Researcher: The target is an (S)-ureidoglycine aminohydrolase cupin domain-containing protein from the BOP clade, possibly just one domain of it: MATEKLGIRVERNPPESRLSELGVRQWPKWGCEKSKFPWTYSAKETCYLLQGKVKVYPDGAGGGEEDFVEIAAGDLVVFPKGMSCTWDVAEVVDKHYKFE

The starting minibinder has 93 residues: QLKSASPIISFTKGNYSVLFQLGGLQWMVSVNKERPDYIILMVDGKQYDLPLDEEEKIDFSEDKEEIFRKVLRRIIKAFPEYEDEIKEKYGLQ

Predicted starting complex, target first:
């Protein structure tokens, strides 16, 4: 079900009706190969991973056991506006995304 | 081998994607093979849908670097203030 960690909301394997209601499959697509890069969310992003495995490390996260959120294929993910992070892509990403 | 800087170029599942830096900002571009007549640009929290002329349409059989050069030329057309930085930073002819 949906959880939130480090400001990142993850809904694992949402039902198709949920994806259809949101219009996920009509959103633009993005992908990237295995890589590691910084990113700043100047706007809220909602994305749905068709493929991938990524550890997302918010900047300044601390006091925790793991200072990252792992996202993978089948996840519907919301990244908050204003967050800076590092994406550590362990498996090639193919996702739908929308910025708001 | 794994680059944390620009450009990061990928072609996966019929989608060309690039993440690169320009003007102190991060730029994200995507072009879908099913919709080759525009590029989707995300920069500074804003989305721009940039239409492509017939000569600008992306040929997904081309080398990833050649596609990137076409993308950069299209960006110059939309944002001519970045032309000099693009040419210097990315070696665009």
């Amino acid at each position: 079900m949906a959880t939130e960690k480090l400001g990142i909301r993850v809904e694992r394997n949402p039902p198709e009706s949920r994806l259809s209601e949101l219009g996920v499959r009509q959103w633009p697509k993005w992908g990237c190969e295995k890589s590691k890069f910084p990113w700043t969310y100047s706007a809220k992003e909602t994305c749905y991973l068709l493929q991938g495995k990524v550890k997302v490390y918010p900047d300044g996260a601390g006091g925790g056991e793991e200072d990252f959120v792992e996202i993978a294929a089948g996840d519907l993910v919301v990244f908050p506006k204003g967050m800076s992070c590092t994406w550590d892509v362990a498996e090639v990403v193919d996702k739908h995304y929308k910025f708001e | 081998q794994l680059k944390s800087a620009s450009p990061i170029i990928s072609f996966t599942k019929g989608n060309y994607s690039v993440l690169f830096q320009l003007g102190g900002l991060q730029w994200m571009v995507s072009v879908n093979k099913e919709r080759p007549d525009y590029i989707i640009l995300m920069v500074d929290g804003k989305q721009y849908d940039l239409p492509l002329d017939e000569e600008e349409k992306i040929d997904f059989s081309e080398d990833k670097e050649e596609i990137f050069r076409k993308v950069l030329r299209r960006i110059i057309k939309a944002f001519p203030e970045y032309e000099d930085e693009i040419k210097e930073k990315y070696g665009l002819q």

Where do they meet?

Modeller: Mostly along target strands, around Lys29 to Cys32 and Phe37 to Thr40, with Tyr97 and Phe99 alongside. Four binder strands cover this aromatic-rich surface and hydrogen-bond to its backbone. The structures are predicted, and every outcome is computed from them rather than measured.

Researcher: Call the best design so far the template. What does S4Y do in a binder loop?

Modeller: It comes out about level in the prediction, so Ser4 stays. Serine only grazes target Lys36, Phe37 and Pro38. Tyrosine rests against the latter two, but that added contact brings no evident benefit.

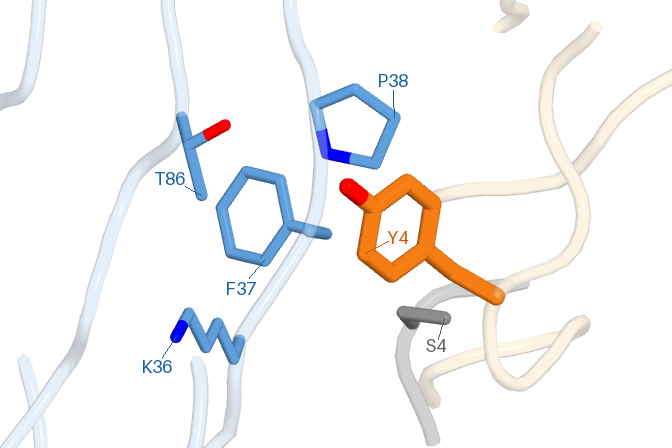
S4Y is shown with the old side chain gray, the new one orange, and target Lys36, Phe37, Pro38 and Thr86 blue. Throughout, dashed lines are the polar contacts of just the one model drawn; the discussion ignores those that don't recur across predictions.

Researcher: And I40L, on strand 4?

Modeller: That is expected to hurt badly. Binder Ile40 lies against target Pro28, whereas the leucine variant cannot be placed reliably. Both are hydrophobic and equal in size, so the position of the branch may matter.

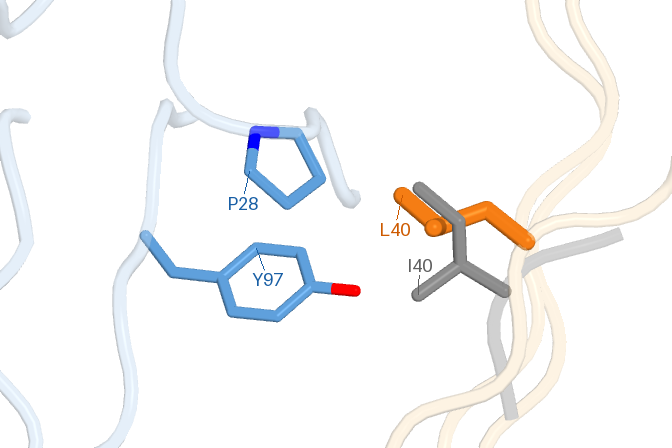
I40L is shown with target Pro28 and Tyr97.

Researcher: What about S17T, on strand 2?

Modeller: It falls far behind in the prediction. Binder Ser17 nestles against target Trp30 and Gly31 and hydrogen-bonds to the Gly31 backbone. Threonine keeps a hydroxyl yet yields no dependable complex, suggesting little room for its extra methyl.

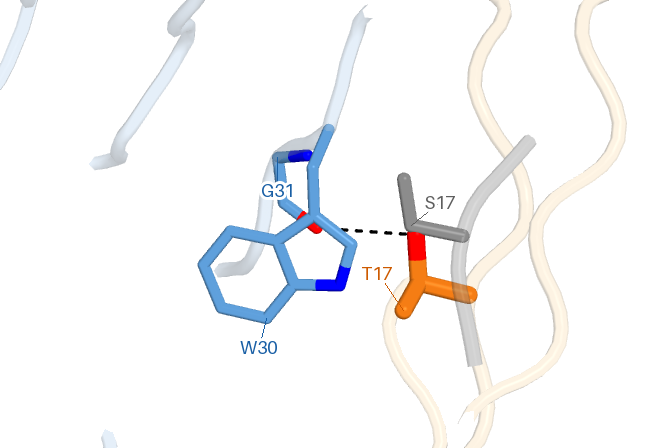
S17T appears beside target Trp30 and Gly31.

Researcher: How does the loop mutation G45I fare?

Modeller: It is expected to hurt greatly. Binder Gly45 just brushes target Ser42 and Ala43, and with isoleucine the docking is uncertain. The loop may need glycine's small size or backbone freedom.

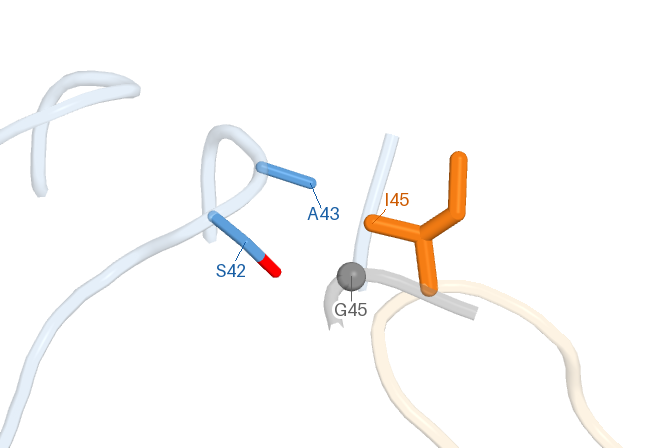
G45I is drawn with target Ser42 and Ala43.

Researcher: What happens with S4E+Q26M+S30N?

Modeller: This variant comes out far behind, with no trustworthy predicted arrangement. In the template, binder Gln26 hydrogen-bonds to the backbone of target Pro38 and Thr40, and binder Ser30 to that of target Lys29, while Ser4 is peripheral. Methionine cannot replace glutamine's polar bonds, a plausible cost, though no mutation is isolated here.

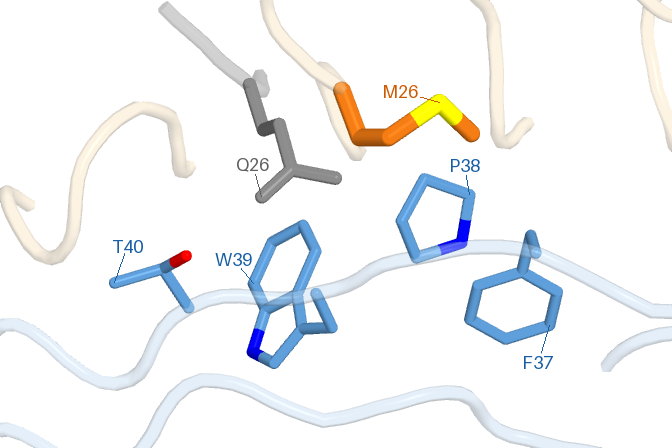
Q26M is shown with target Phe37, Pro38, Trp39 and Thr40.

Researcher: And A5M, in the loop before strand 1?

Modeller: It is expected to help greatly, and this variant becomes the template. Binder Ala5 has no consistent contact, while methionine reaches target Pro38. Its longer, flexible side chain probably buries hydrophobic surface that alanine leaves exposed.

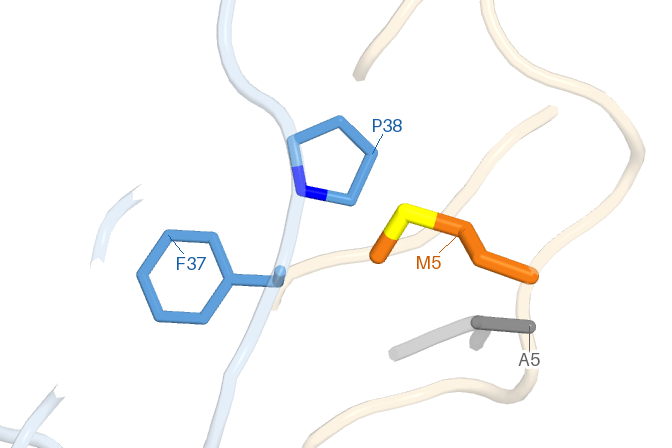
A5M appears with target Phe37 and Pro38.

Researcher: What does K13D do, just after strand 1?

Modeller: It comes out ahead in the prediction and joins Met5 in the template. Binder Lys13 leans on target Asp94; aspartate instead forms a salt bridge with target Lys29. That attraction may outweigh the like charge of nearby Asp94. Binder Ser30 also gains contact with target Tyr97.

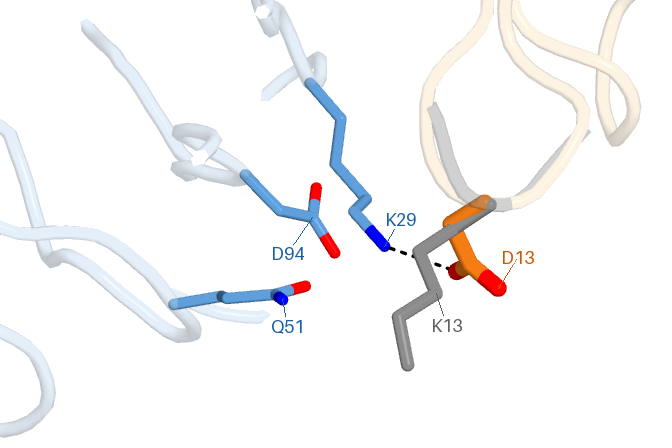
K13D is drawn with target Lys29, Gln51 and Asp94.

Researcher: How about S10K+V29M+D44E?

Modeller: The combination is expected to hurt severely, and its placement is unresolved. In the template, binder Ser10 touches target Cys32 and bonds to the Glu33 backbone, binder Val29 makes a backbone hydrogen bond to target Trp30, and binder Asp44 skims target Ser42. All three side chains lengthen, so crowding is possible, but the blame cannot be assigned.

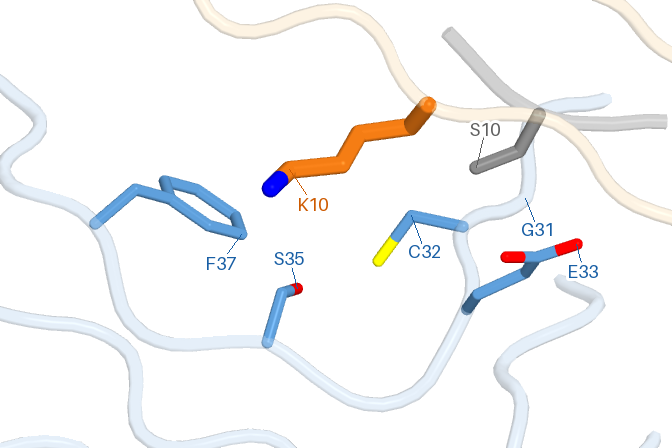
S10K is shown with target Cys32, Glu33, Ser35 and Phe37.

Researcher: And K3Y+Q26D+N32P?

Modeller: It comes out behind in the prediction. Unlike lysine, binder Tyr3 contacts target Lys36, Phe37 and Pro38 and hydrogen-bonds to Thr86. However, the shorter Asp26 bonds to the backbone of target Thr40 but not Pro38, and Pro32 loses asparagine's bond to the target Lys29 backbone. Binder Met5 also leaves Pro38. Together these losses may outweigh the gains.

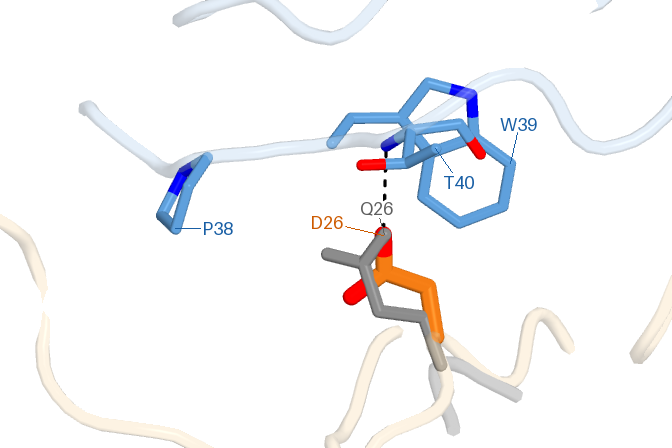
Q26D appears with target Pro38, Trp39 and Thr40.

Researcher: What does S17T do on the current template?

Modeller: Again it is expected to hurt badly. Serine's fit against target Trp30 and Gly31 gives way to an uncertain complex, so binder Met5 and Asp13 do not appear to relax this constraint.

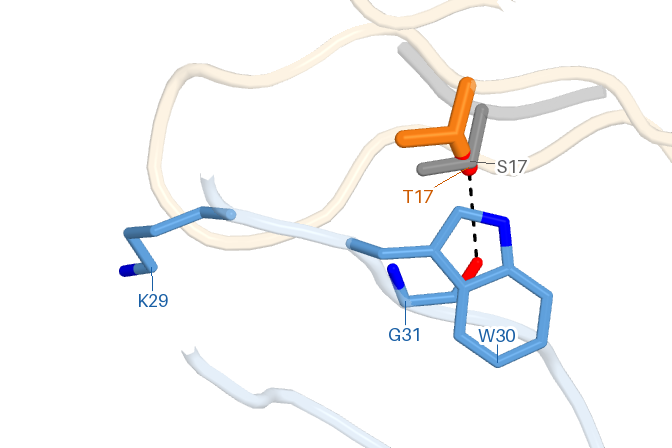
S17T is drawn with target Lys29, Trp30 and Gly31.

Researcher: And Y16F, on strand 2?

Modeller: The prediction is essentially unchanged, and the template keeps tyrosine. Neither ring steadily touches the target, so the hydroxyl seems dispensable. Binder Ser10 loses its bond to the target Glu33 backbone, and binder Ser30 its packing against target Tyr97, without evident cost.

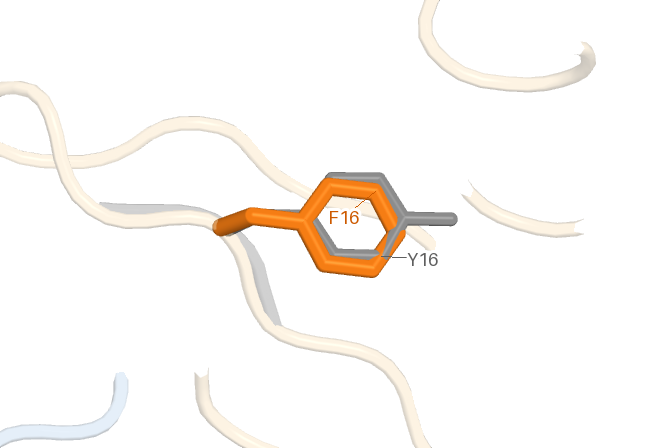
Y16F is shown with no target residue near enough to draw.

Researcher: What about Y16F+V18L+M42H?

Modeller: This variant comes out ahead in the prediction, and all three mutations enter the template. On strand 4, binder Met42 touches target Phe99; histidine keeps that contact, adds Trp39 and hydrogen-bonds to target Ser42, as does the binder's Gly45 backbone. Binder Leu18 makes a backbone hydrogen bond to target Trp30, which valine only grazes. A polar ring plausibly suits the edge of an aromatic patch, but His42 cannot take sole credit. Only Y16F has a variant of its own, and that is neutral.

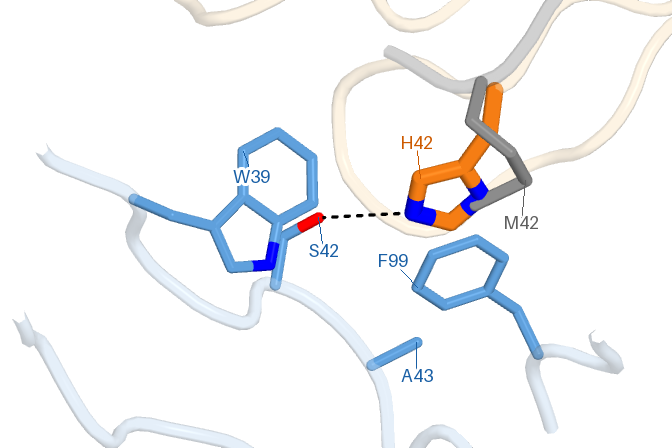
M42H appears with target Trp39, Ser42, Ala43 and Phe99.

Researcher: How does M5F+S17V+M28F fare?

Modeller: It lands far behind in the prediction, without a reliable docking. Binder Met5 covers target Phe37 and Pro38, and binder Met28 fits among target Trp30, Trp39, Tyr97 and Phe99. Rigid rings may fit less readily there, while valine removes Ser17's hydroxyl and adds a branch. Any of these could contribute.

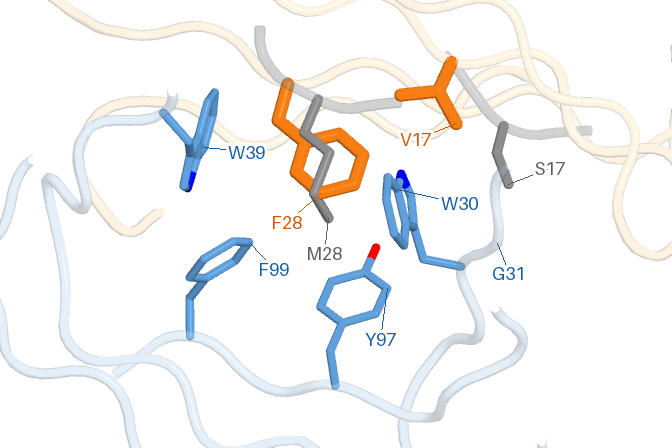
M28F and S17V are shown with target Trp30, Gly31, Trp39, Tyr97 and Phe99.

Researcher: And I8Y, on strand 1?

Modeller: That is expected to hurt a great deal. Binder Ile8 sits against target Phe37, whereas tyrosine contacts target Cys32 and Ser35 and hydrogen-bonds to Glu33. Binder Met5 loses Phe37 too, suggesting that new polar bonds are a poor trade for covering that ring.

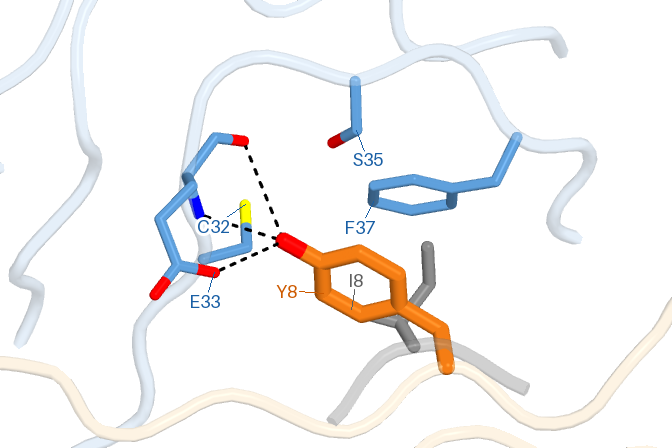
I8Y is drawn with target Cys32, Glu33, Ser35 and Phe37.

Researcher: What happens with I8A+L19N+G45D?

Modeller: The prediction puts it far behind. Binder Ala8 still touches target Phe37, and Asn19 keeps leucine's contacts with target Phe37 and Trp39 while adding Trp30, but both offer less hydrophobic surface. Binder Asp45 touches target Ser42 without glycine's backbone bond. Poorer burial of the rings is one possible cause, although the effects cannot be separated.

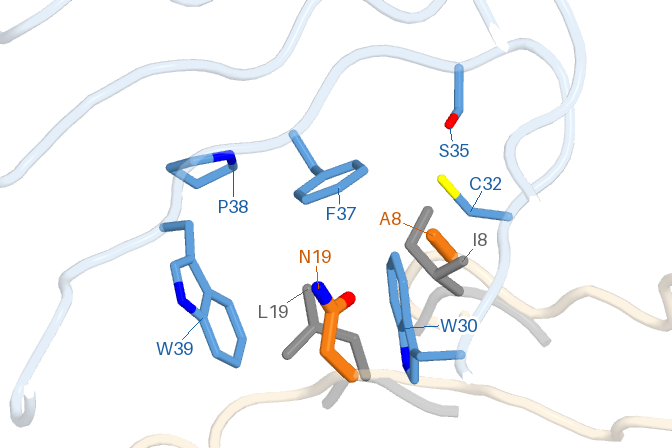
L19N and I8A appear with target residues including Trp30, Phe37 and Trp39.

Researcher: How about F11L, on strand 1?

Modeller: It comes out roughly even in the prediction, so Phe11 stays. Phenylalanine hardly reaches target Glu33, and leucine makes no lasting contact. Binder Asp13 loses both its salt bridge to target Lys29 and its proximity to target Asp94, changes that may offset each other.

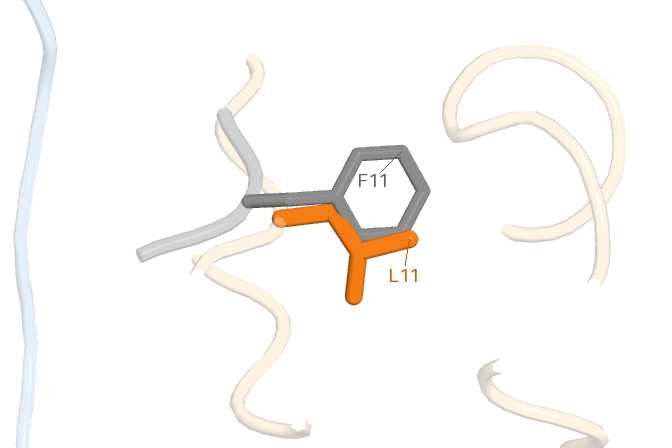
F11L is shown with no target residue within drawing range.

Researcher: And S17E?

Modeller: It is expected to hurt severely. Glutamate still lies against target Trp30 and Gly31 but lacks serine's bond to the Gly31 backbone, and binder Val29 loses its backbone bond to Trp30. As with threonine, a larger residue seems to disturb a close fit.

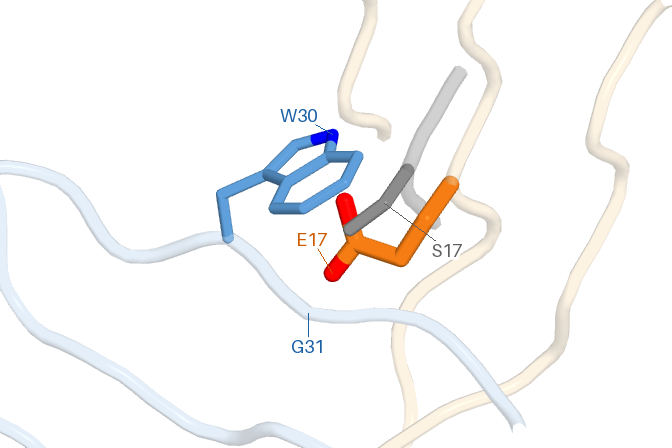
S17E is drawn with target Trp30 and Gly31.

Researcher: Which design is best overall?

Modeller: The template carrying A5M+K13D+Y16F+V18L+M42H comes out far ahead of the start in the prediction, with a confidently modelled interface: QLKSMSPIISFTDGNFSLLFQLGGLQWMVSVNKERPDYIILHVDGKQYDLPLDEEEKIDFSEDKEEIFRKVLRRIIKAFPEYEDEIKEKYGLQ

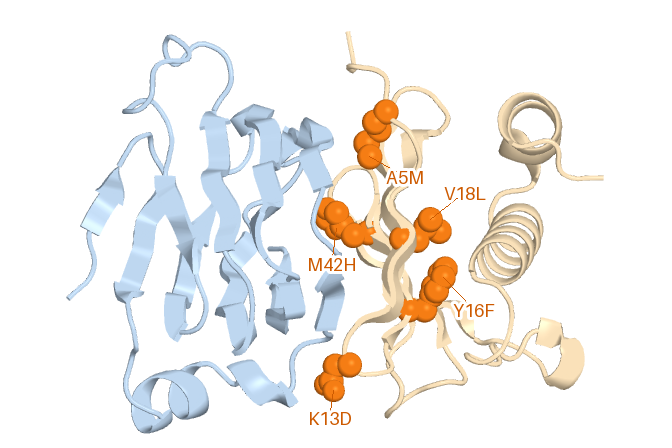
The whole final complex shows the target in pale blue and the binder in pale orange, with side chains that differ from the start as orange spheres.

Researcher: What does this target want from a binder?

Modeller: The predictions favor well-fitted aliphatic side chains over the target's rings: binder Met5, Ile8 and Leu19 across target Phe37, Pro38 and Trp39, binder Met28 in the aromatic cluster, and binder Ile40 against target Pro28. Of the mutations, A5M has the strongest individual support.

They also favor hydrogen bonds to the target backbone, most clearly from a small serine at binder position 17, and probably from Gln26 and Asn32. At the rim, they favor binder Asp13 near target Lys29, and binder Gly45 and His42 near target Ser42, though histidine is supported only in combination.

They disfavor enlarging binder Ser17 or Gly45, replacing Ile40 with leucine, and trading coverage of target Phe37 for polar contacts. The single mutations at binder positions 4, 11 and 16 make little predicted difference.